# Fitting an antibody Fv to a helix and loops of EthD

The surface this antibody covers is a stretch of helix and several nearby loop residues on EthD, the ethyl tert-butyl ether degradation protein from Sphingomonadaceae. All structures and shifts in binding described here are computed, and none has been confirmed by measurement.

Target: MPKYKLIALTTPQAGRDAEYHDWYNNNHLPELVNKFGMHGAQRYELVARLIGNDSNPYLAIYDIETDDPMALLGAIGKATAAGELTQSDAQDFGTCYTALFTEMGDRVVPAE

Starting Fv: VH: QVQLQQSGPRLVRPSQTLSLTCAISGDSISSDYYSWSWIRQSPSRGLEWLGRTFSGDDPWDDYAVSVKSRITVNPDTSRNQFTLQLNSVTPEDTALYYCARISIGLRNPPEAGDYWGQGTLVTVSS VL: QSALTQPASVSGSPGQSITISCTGTSSDLSFLSNYSWYQQHPDKAPKVLLYEVSKRPSGVSSRFSGSKSGNTASLTISGLQAEDQADYHCSSSNYWTAGVFGGGTKLTVL

The two are predicted to dock like this:
């Protein structure tokens, strides 16, 4: 099956960090992985900004394998519209970046 | 050329169901690149999205919270059209109703364009 | 109020440039970073000017440009012409979340 990464760069609303992390860790991440059959997900915190102007301090990467990525995105949308995912207003949706990527070329490994 | 042609009644009595149809030419309702939406416009609320359907390989619908209990958007792939049904209307539902094809941000759409129907002014009055 | 805030009116003279702002709240899930702009003349349906913040469909003049900074999208119209007098609407939507519209801005060309 083709492999994809769903990438989310996100920021909590000012003063609502604890609420945002609680929702993300205990509801959002596990709900997406378990309801849509993803192969896993990991959250990361910004250590250093090297190049670019993005201000989001938190990253989530979801591991996805599917023959039909549009059906997967549709299932997420359908579940959201049906109220089947726990929602939060503790995330700043005005600055977030979310996108689905697929592999290009071969994986590069260390030379032997 | 993509065109959206609306039809339906222009006067509806309170408590009845408002039904409008949007016929599509120059594209297929089954296209994966777009959503098929109903939007209304009134002086007091401006443009207001009501609902949309995606009728590709895995069809689904999405409705505005304000009308979610009363609205249905139905695709009809055999006639290449989609309909709005809004139940239990009140005079506050009086508006100019549009159907629209709206781009959804997928990579490499065949044409990056939104198209709107001509509009149908629907009056809800006894 | 609309979840996207636009000025009610703006005005300019022929040949000038004007900018219309569209500001969303950061707490509304329906507010998204994928902004579109529509032009609407009286008694006509809206017509898309820009999508995905700054992209122009084929047939739309390069006088129309767009940008975004944080929660604020901007439409800039350079070289104003009499036919630019219209209502301008911003919206934001994507595959997951259906859109929201701003309250609209009436542009007067003096």
């Amino acid at each position: 099956m083709p492999k994809y990464k769903l990438i989310a760069l996100t920021t909590p609303q000012a003063g609502r960090d604890a609420e945002y992390h609680d929702w993300y860790n205990n509801n959002h991440l596990p709900e997406l992985v378990n309801k849509f059959g993803m192969h896993g997900a990991q959250r990361y915190e910004l250590v250093a900004r090297l190049i670019g102007n993005d201000s989001n301090p938190y990253l989530a990467i979801y591991d996805i394998e599917t023959d039909d990525p549009m059906a997967l995105l549709g299932a997420i949308g359908k579940a959201t519209a049906a109220g089947e995912l726990t929602q939060s207003d503790a995330q700043d949706f005005g600055t977030c970046y979310t996108a689905l990527f697929t592999e290009m070329g071969d994986r590069v490994v260390p030379a032997e | 050329q993509v065109q959206l042609q609306q039809s339906g009644p222009r006067l509806v009595r309170p408590s009845q169901t408002l039904s409008l149809t949007c016929a599509i030419s120059g594209d297929s309702i089954s296209s994966d690149y777009y959503s098929w939406s109903w939007i209304r416009q009134s002086p007091s609320r401006g443009l207001e999205w009501l609902g949309r359907t995606f009728s590709g390989d895995d069809p689904w619908d999405d409705y505005a919270v304000s009308v979610k209990s009363r609205i249905t958007v139905n695709p009809d792939t055999s006639r290449n059209q989609f309909t709005l049904q809004l139940n239990s209307v009140t005079p506050e539902d009086t508006a100019l109703y549009y159907c629209a094809r709206i781009s959804i941000g997928l990579r490499n759409p065949p044409e990056a364009g939104d198209y709107w129907g001509q509009g149908t002014l629907v009056t809800v009055s006894s | 109020q609309s979840a996207l805030t636009q000025p009610a009116s703006v005005s300019g003279s022929p040949g000038q440039s004007i900018t219309i702002s569209c500001t969303g709240t950061s707490s509304d899930l329906s507010f998204l970073s994928n902004y579109s702009w529509y032009q609407q003349h009286p008694d006509k349906a809206p017509k898309v000017l820009l999508y995905e913040v700054s992209k122009r469909p084929s047939g739309v003049s390069s006088r129309f440009s767009g940008s975004k900074s944080g929660n604020t999208a901007s439409l800039t119209i350079s070289g104003l012409q009499a036919e630019d007098q219209a209502d301008y609407h911003c919206s934001s939507s994507n595959y997951w979340t259906a859109g929201v519209f701003g309250g609209g801005t009436k542009l007067t060309v003096l």

Numbering runs sequentially along each chain and follows no antibody scheme. The helical part of the target site comprises Met70, Ala71, Leu73, Gly74, Ile76, Gly77, Lys78, Thr80 and Ala81. Its loops contribute Gln13, Asp68, Asp89 and Gln91 through Thr95. Each trial modifies the best design so far, called the parent sequence.

## 1. Heavy-chain W60F, light-chain Y95H

Two aromatics shrink, Trp60 in CDR-H2 and Tyr95 in CDR-L3. Their contacts are unknown because the starting Fv cannot be reliably placed on the target. Compared with the parent sequence, the prediction is worse. The variant's placement is also uncertain, so contacts offer no explanation.

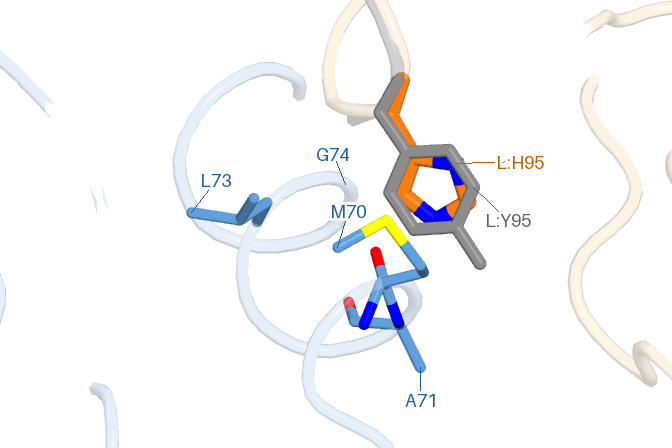
Light-chain Y95H near target Met70, Ala71, Leu73 and Gly74, with the old binder laid onto the new pose (old side chain gray, new orange, target blue). Only one of the repeated predictions is pictured each time, with dashes for its possible hydrogen bonds; the text goes by what most predictions agree on, which may be fewer bonds.

## 2. Light-chain D28E/W96L

Asp28 in CDR-L1 lengthens while keeping its charge, and Trp96 in CDR-L3 becomes leucine. Neither has known partners. Against the target, this form is predicted to perform worse than the parent sequence. Lost aromatic surface might matter, but there is no dependable pose to check.

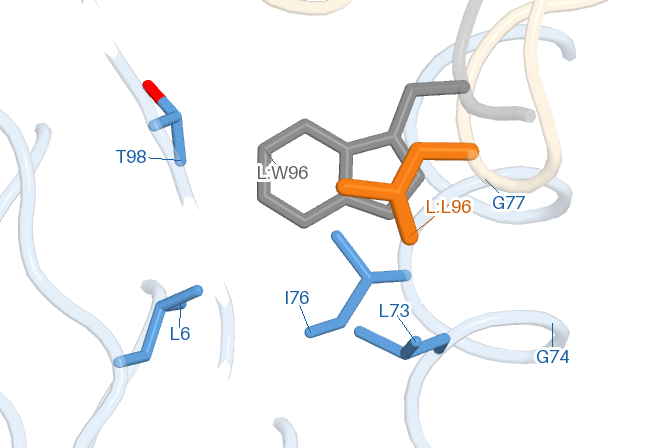
Light-chain W96L beside target Leu6, Leu73, Ile76 and Gly77.

## 3. Heavy-chain L106M

Leu106 in CDR-H3, its contacts undefined, becomes the more flexible methionine. The change leaves the predicted interaction about where it was, and the parent sequence stays. The pose remains unsettled, though the position appears to tolerate another hydrophobic residue of similar size.

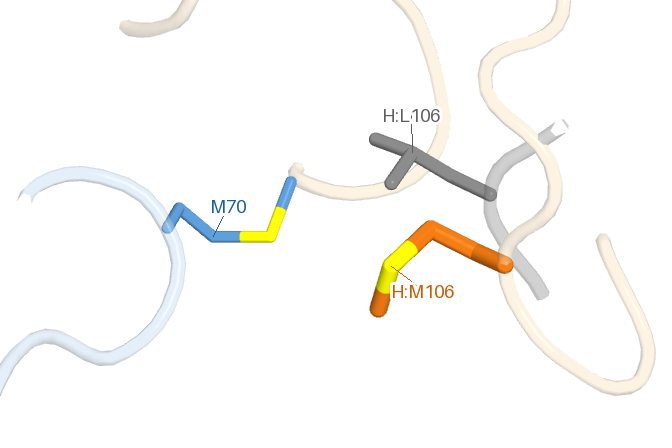
Heavy-chain L106M beside target Met70.

## 4. Heavy-chain W60F, light-chain S27I/L29F

Heavy-chain Trp60 again becomes phenylalanine, while Ser27 and Leu29 in CDR-L1 gain hydrophobic bulk. None has assignable contacts. Modelled binding comes out worse than for the parent sequence, still without a trustworthy pose. Both W60F variants have lost ground, which casts suspicion on that change without isolating it.

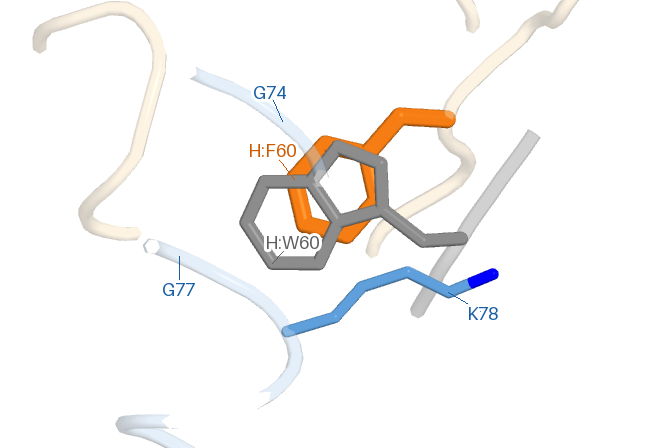
Heavy-chain W60F near target Gly74, Gly77 and Lys78.

## 5. Light-chain Y95Q/W96L

The adjacent CDR-L3 aromatics, whose partners are unresolved, become glutamine and leucine. This form is expected to bind less well than the parent sequence. No reliable complex emerges, but removing both rings plausibly costs the loop a broad packing surface.

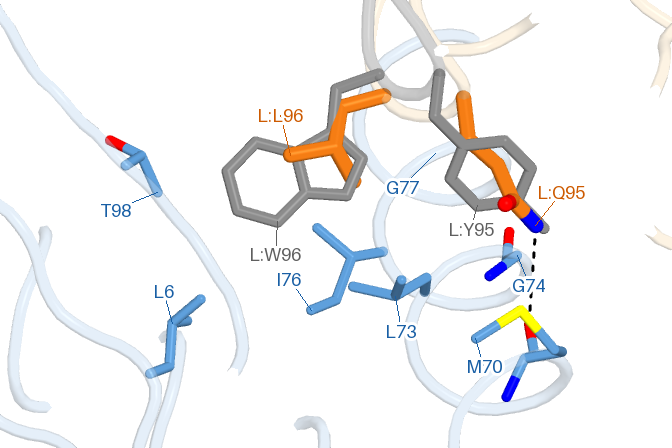
Light-chain Y95Q/W96L near target Met70, Leu73, Gly74 and Ile76.

## 6. Light-chain L29R/W96P

Leu29 becomes positively charged arginine, and Trp96 becomes backbone-restricting proline. What the originals touch is unknown. Together the changes weaken the predicted interaction relative to the parent sequence. With the pose in doubt, the new charge, the lost ring and a distorted loop all remain possible causes.

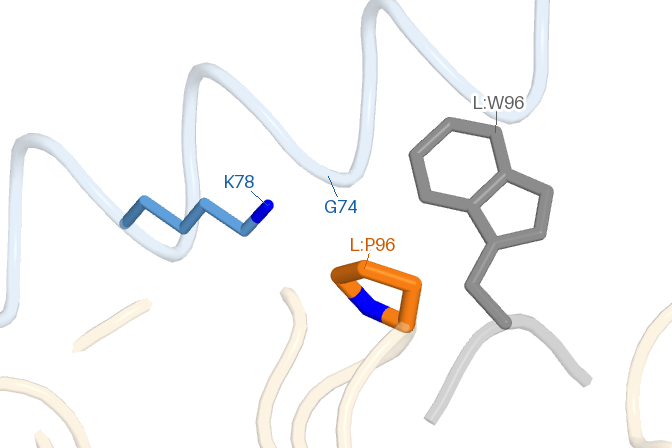
Light-chain W96P near target Gly74 and Lys78, with the old binder laid onto the new pose.

## 7. Light-chain S26E/W96N

Ser26 in CDR-L1 turns acidic and Trp96 becomes small and polar, again with no earlier contacts to consult. The computed result is worse than the parent sequence, and the geometry stays uncertain. Leucine, proline and asparagine at light-chain 96 have all accompanied losses, suggesting that a ring is useful there.

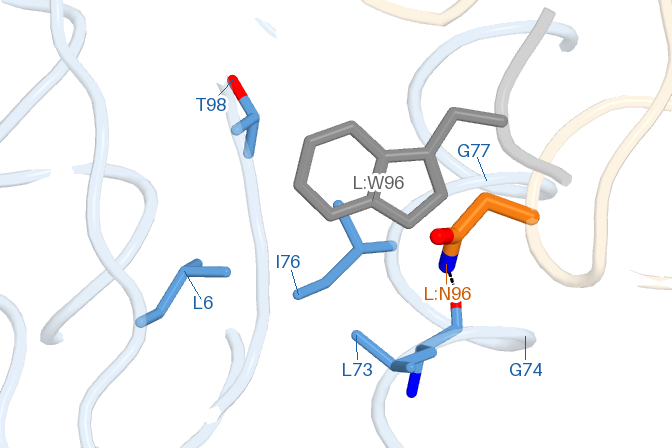
Light-chain W96N beside target Leu6, Leu73, Ile76 and Gly77.

## 8. Heavy-chain L106I, light-chain L29P

Two leucines without established contacts change, to isoleucine in CDR-H3 and proline in CDR-L1. Against the target, this form is predicted to outperform the parent sequence, and it takes over that role.

The Fv now has a credible pose, with heavy-chain Ile106 against target Met70 and light-chain Pro29 against target Phe93. Proline sits well on aromatic rings and may stiffen its loop, while isoleucine suits the greasy methionine. Either or both could account for the gain.

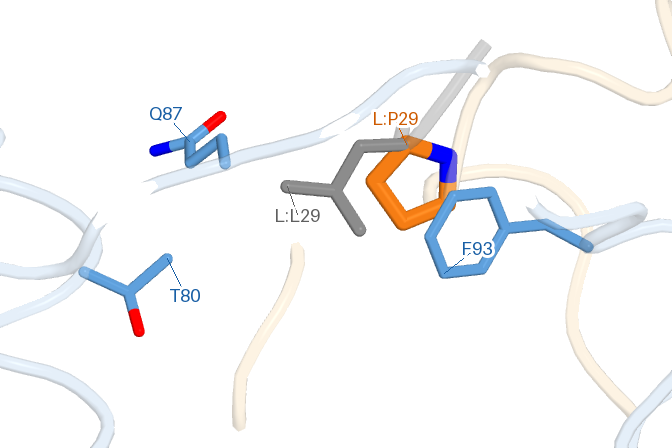
Light-chain L29P near target Thr80, Gln87 and Phe93.

## 9. Heavy-chain P59Y/W60D/I106F

In the parent sequence, the backbone of heavy-chain Pro59 hydrogen-bonds to target Lys78, Trp60 lies across target Gly74, Gly77 and Lys78, and Ile106 meets target Met70. Replacing all three weakens the predicted interaction.

The pose becomes uncertain again. Glycines leave a flat patch on a helix that tryptophan can cover and aspartate cannot, so W60D is a reasonable suspect. The two new rings could also fit poorly.

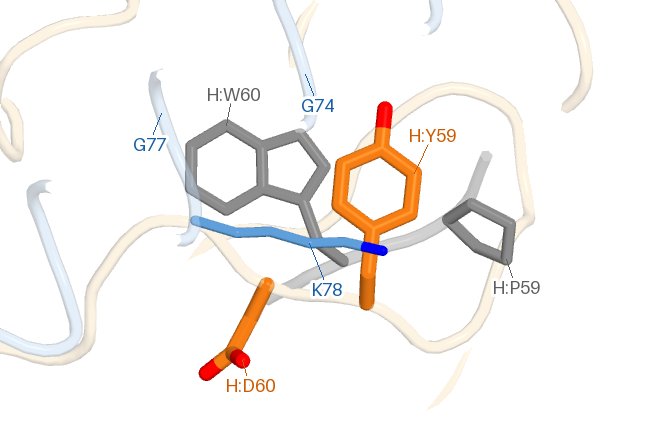
Heavy-chain P59Y/W60D near target Gly74, Gly77 and Lys78, with the variant laid onto the earlier design's pose.

## 10. Heavy-chain W60E, light-chain P29W

Glutamate replaces the tryptophan covering the target's glycine patch, and tryptophan replaces the proline on target Phe93. Predicted binding is far worse than for the parent sequence, and the Fv can no longer be placed with confidence. Disturbing the helix and loop contacts together probably outweighs any attraction between the glutamate and target Lys78.

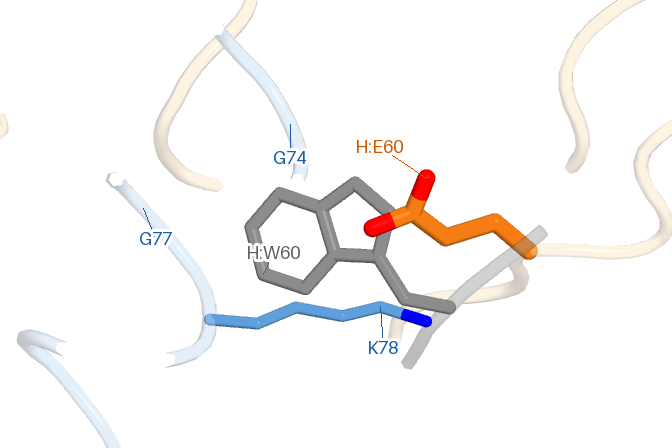
Heavy-chain W60E near target Gly74, Gly77 and Lys78.

## 11. Heavy-chain D57S, light-chain F31V/L32G

Asp57 in CDR-H2 sits near target Asp68, putting two negative charges close together. In CDR-L1, Phe31 grazes target Phe93, and Leu32 grazes target Phe93 and Cys96. With all three made smaller, the Fv is predicted to perform far better and becomes the parent sequence.

Heavy-chain Ser57 rests on target Ala71, while light-chain Val31 and Gly32 make no lasting contact. Elsewhere, heavy-chain Asp32 reaches target Met70 and light-chain Ser27 reaches target Asp89. Less repulsion and less bulk may both help the Fv settle, though their shares cannot be separated.

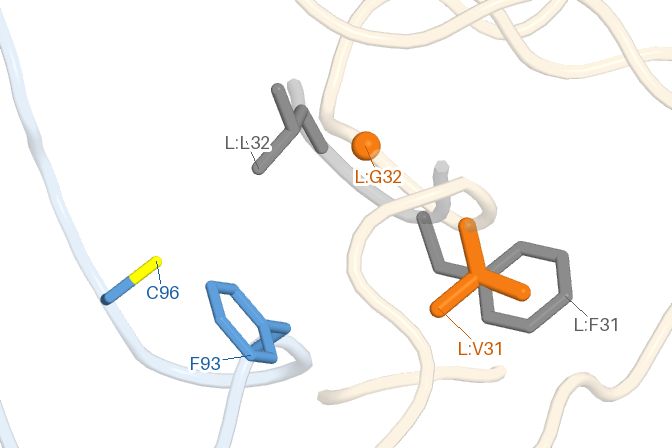
Light-chain F31V/L32G beside target Phe93 and Cys96.

## 12. Heavy-chain D32F/D61N

Asp32 in CDR-H1 lies against target Met70, and Asp61 in CDR-H2 just brushes target Ala81. Replacing both leaves the modelled interaction essentially unchanged, so the parent sequence is kept.

Phe32 still meets target Met70, and Asn61 has no stable partner. Heavy-chain Ser57 gains a hydrogen bond to target Asp68, while heavy-chain Asp58 loses its packing against target Ala71. These shifts may cancel.

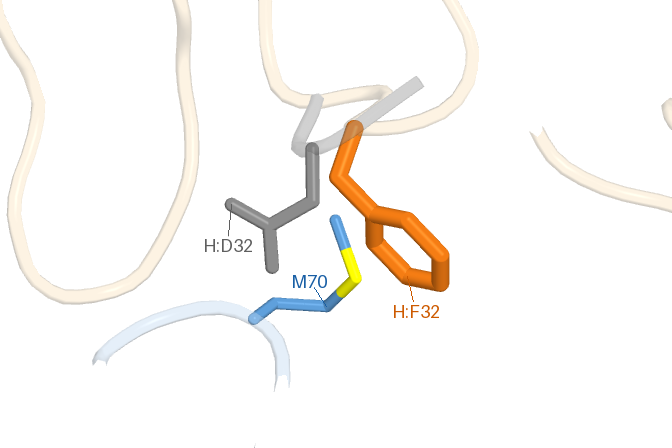
Heavy-chain D32F beside target Met70.

## 13. Heavy-chain D58G

Asp58 in CDR-H2 touches target Ala71 and hydrogen-bonds to the backbone of target Ala75. With glycine in its place, the prediction improves on the parent sequence, and the change is carried forward.

Gly58 only skims target Met70, Ala71 and Gly74, so contacts do not explain the gain. Glycine may let the loop relax, or spare it the cost of stripping water from a carboxylate.

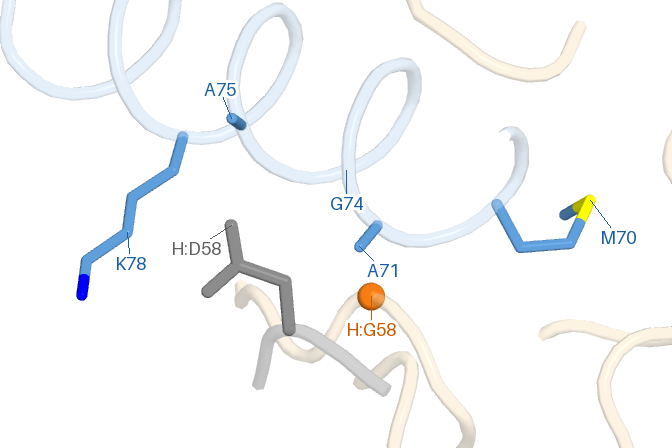
Heavy-chain D58G near target Met70, Ala71, Gly74 and Ala75.

## 14. Heavy-chain W60A, light-chain S30G

Heavy-chain Trp60 now spans target Gly74, Gly77, Lys78 and Ala81, whereas Ser30 in CDR-L1 has no regular contact. The trimmed form is expected to bind far worse than the parent sequence.

Ala60 scarcely reaches target Lys78 and Ala81, and heavy-chain Lys68 loses its hydrogen bond to the target's Ala81 backbone. Heavy-chain Ser57 and Gly58 pick up contacts with target Ala71 and Lys78, respectively. The missing tryptophan ring is the likeliest cause of the drop, although S30G may contribute.

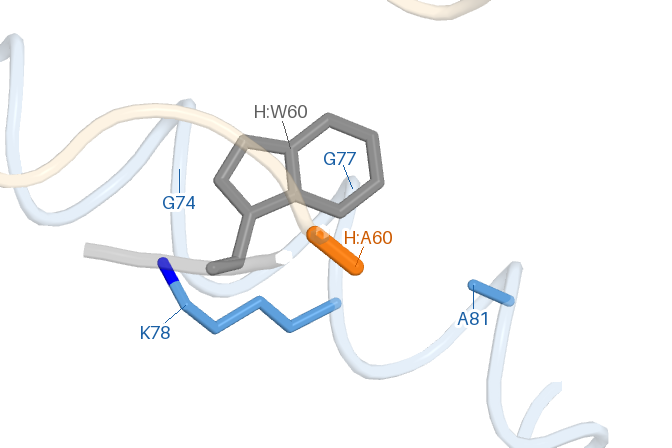
Heavy-chain W60A near target Gly74, Gly77, Lys78 and Ala81.

## 15. Light-chain S93M/W96F

In CDR-L3, Ser93 makes no consistent target contact. Trp96 nestles against target Leu6, Leu73 and Ile76 and hydrogen-bonds to the Leu73 backbone. The two changes make little difference to the predicted interaction, and the parent sequence stands.

Met93 finds no steady partner, while Phe96 covers target Leu73, Ile76 and Gly77. Phenylalanine's side chain cannot donate the hydrogen bond, which suggests that aromatic packing matters more here.

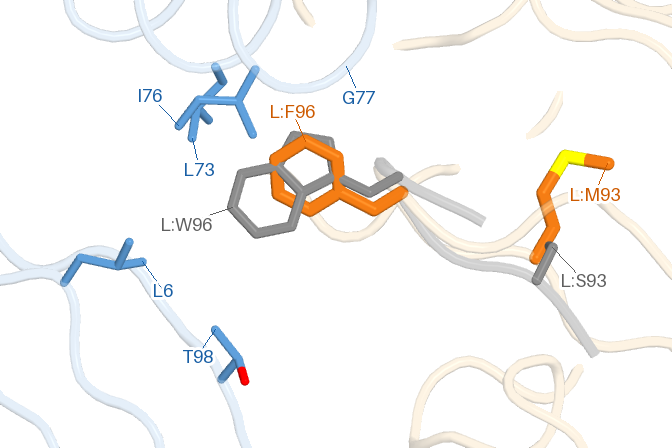
Light-chain S93M/W96F near target Leu6, Leu73, Ile76 and Gly77.

## 16. Heavy-chain W60Y, light-chain Y95F

Heavy-chain Trp60 covers target Gly74, Gly77, Lys78 and Ala81. Light-chain Tyr95 contacts target Met70, Leu73 and Gly74 and hydrogen-bonds to the Gly74 backbone. Both stay aromatic, and computed binding is worse than for the parent sequence.

Tyr60 falls short of target Ala81, and Phe95, lacking a hydroxyl, loses its hold on target Gly74. Heavy-chain Asp32 also leaves target Met70, while light-chain Trp96 gains target Thr98. The shorter reach, the lost hydrogen bond or both probably explain the decline.

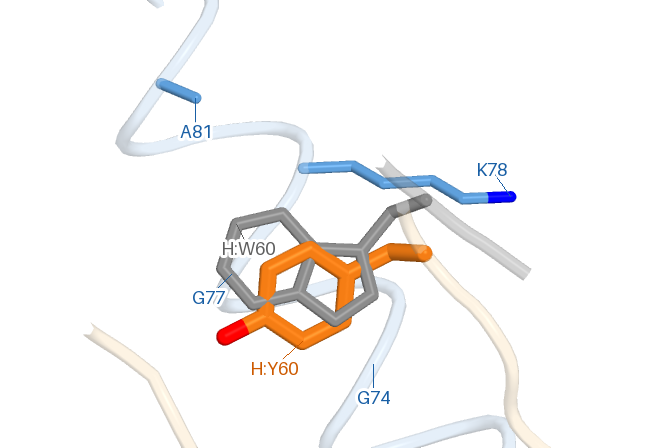
Heavy-chain W60Y near target Gly74, Gly77, Lys78 and Ala81.

## 17. Light-chain S33G/W96F

Ser33 in CDR-L1 has no persistent contact, and Trp96 engages target Leu6, Leu73 and Ile76. Against the target, the S33G/W96F form is predicted to do better than the parent sequence, and both changes are kept.

Phe96 lies on target Ile76 and Gly77, and Gly33 stays unengaged. Because W96F brings no gain alongside S93M, the glycine may be helping through loop shape, but neither change is tested alone.

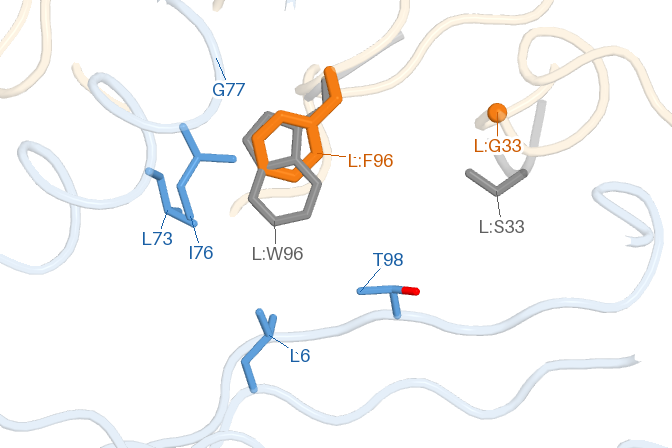
Light-chain S33G/W96F near target Leu6, Leu73, Ile76 and Gly77.

## The resulting design

The best design comes from trial 17 and carries heavy-chain D57S/D58G/L106I and light-chain L29P/F31V/L32G/S33G/W96F. It has a confidently modelled interface and is predicted to bind far better than the start.

Final Fv: VH: QVQLQQSGPRLVRPSQTLSLTCAISGDSISSDYYSWSWIRQSPSRGLEWLGRTFSGSGPWDDYAVSVKSRITVNPDTSRNQFTLQLNSVTPEDTALYYCARISIGIRNPPEAGDYWGQGTLVTVSS VL: QSALTQPASVSGSPGQSITISCTGTSSDPSVGGNYSWYQQHPDKAPKVLLYEVSKRPSGVSSRFSGSKSGNTASLTISGLQAEDQADYHCSSSNYFTAGVFGGGTKLTVL

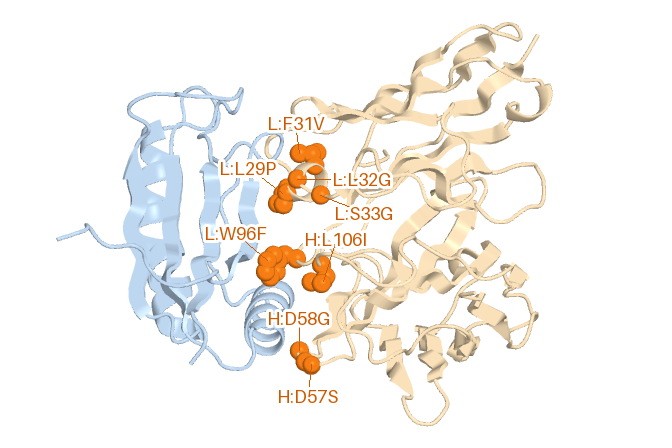
The whole final complex, with the target pale blue, the binder pale orange and side chains that differ from the start as orange spheres.

## What EthD wants from a binder

Along the target helix, the predictions favor aromatic rings: heavy-chain Trp60 over Gly74, Gly77, Lys78 and Ala81; light-chain Tyr95 on Leu73, with a hydrogen bond to the Gly74 backbone; and phenylalanine or tryptophan at light-chain 96 against Ile76. Target Met70 suits a medium hydrophobic residue such as heavy-chain Ile106, and accepts aspartate or phenylalanine at heavy-chain 32.

At the target loops, they favor a compact CDR-L1. In the final model, light-chain Pro29 and Val31 lie against target Phe93, Ser27 meets target Asp89, and Ser26 hydrogen-bonds to target Gln13 and the Phe93 backbone. Framework Lys68 in each chain also bonds to the target backbone, at Ala81 for the heavy chain and Gly94 for the light.

The predictions also favor small, uncharged residues over aspartates at heavy-chain 57 and 58. They argue against replacing heavy-chain Trp60 or light-chain Tyr95, removing the ring at light-chain 96, or placing bulky residues at light-chain 29, 31 and 32. Most of these preferences are inferred from combined changes, and heavy-chain D58G is the only predicted gain traced to a single one.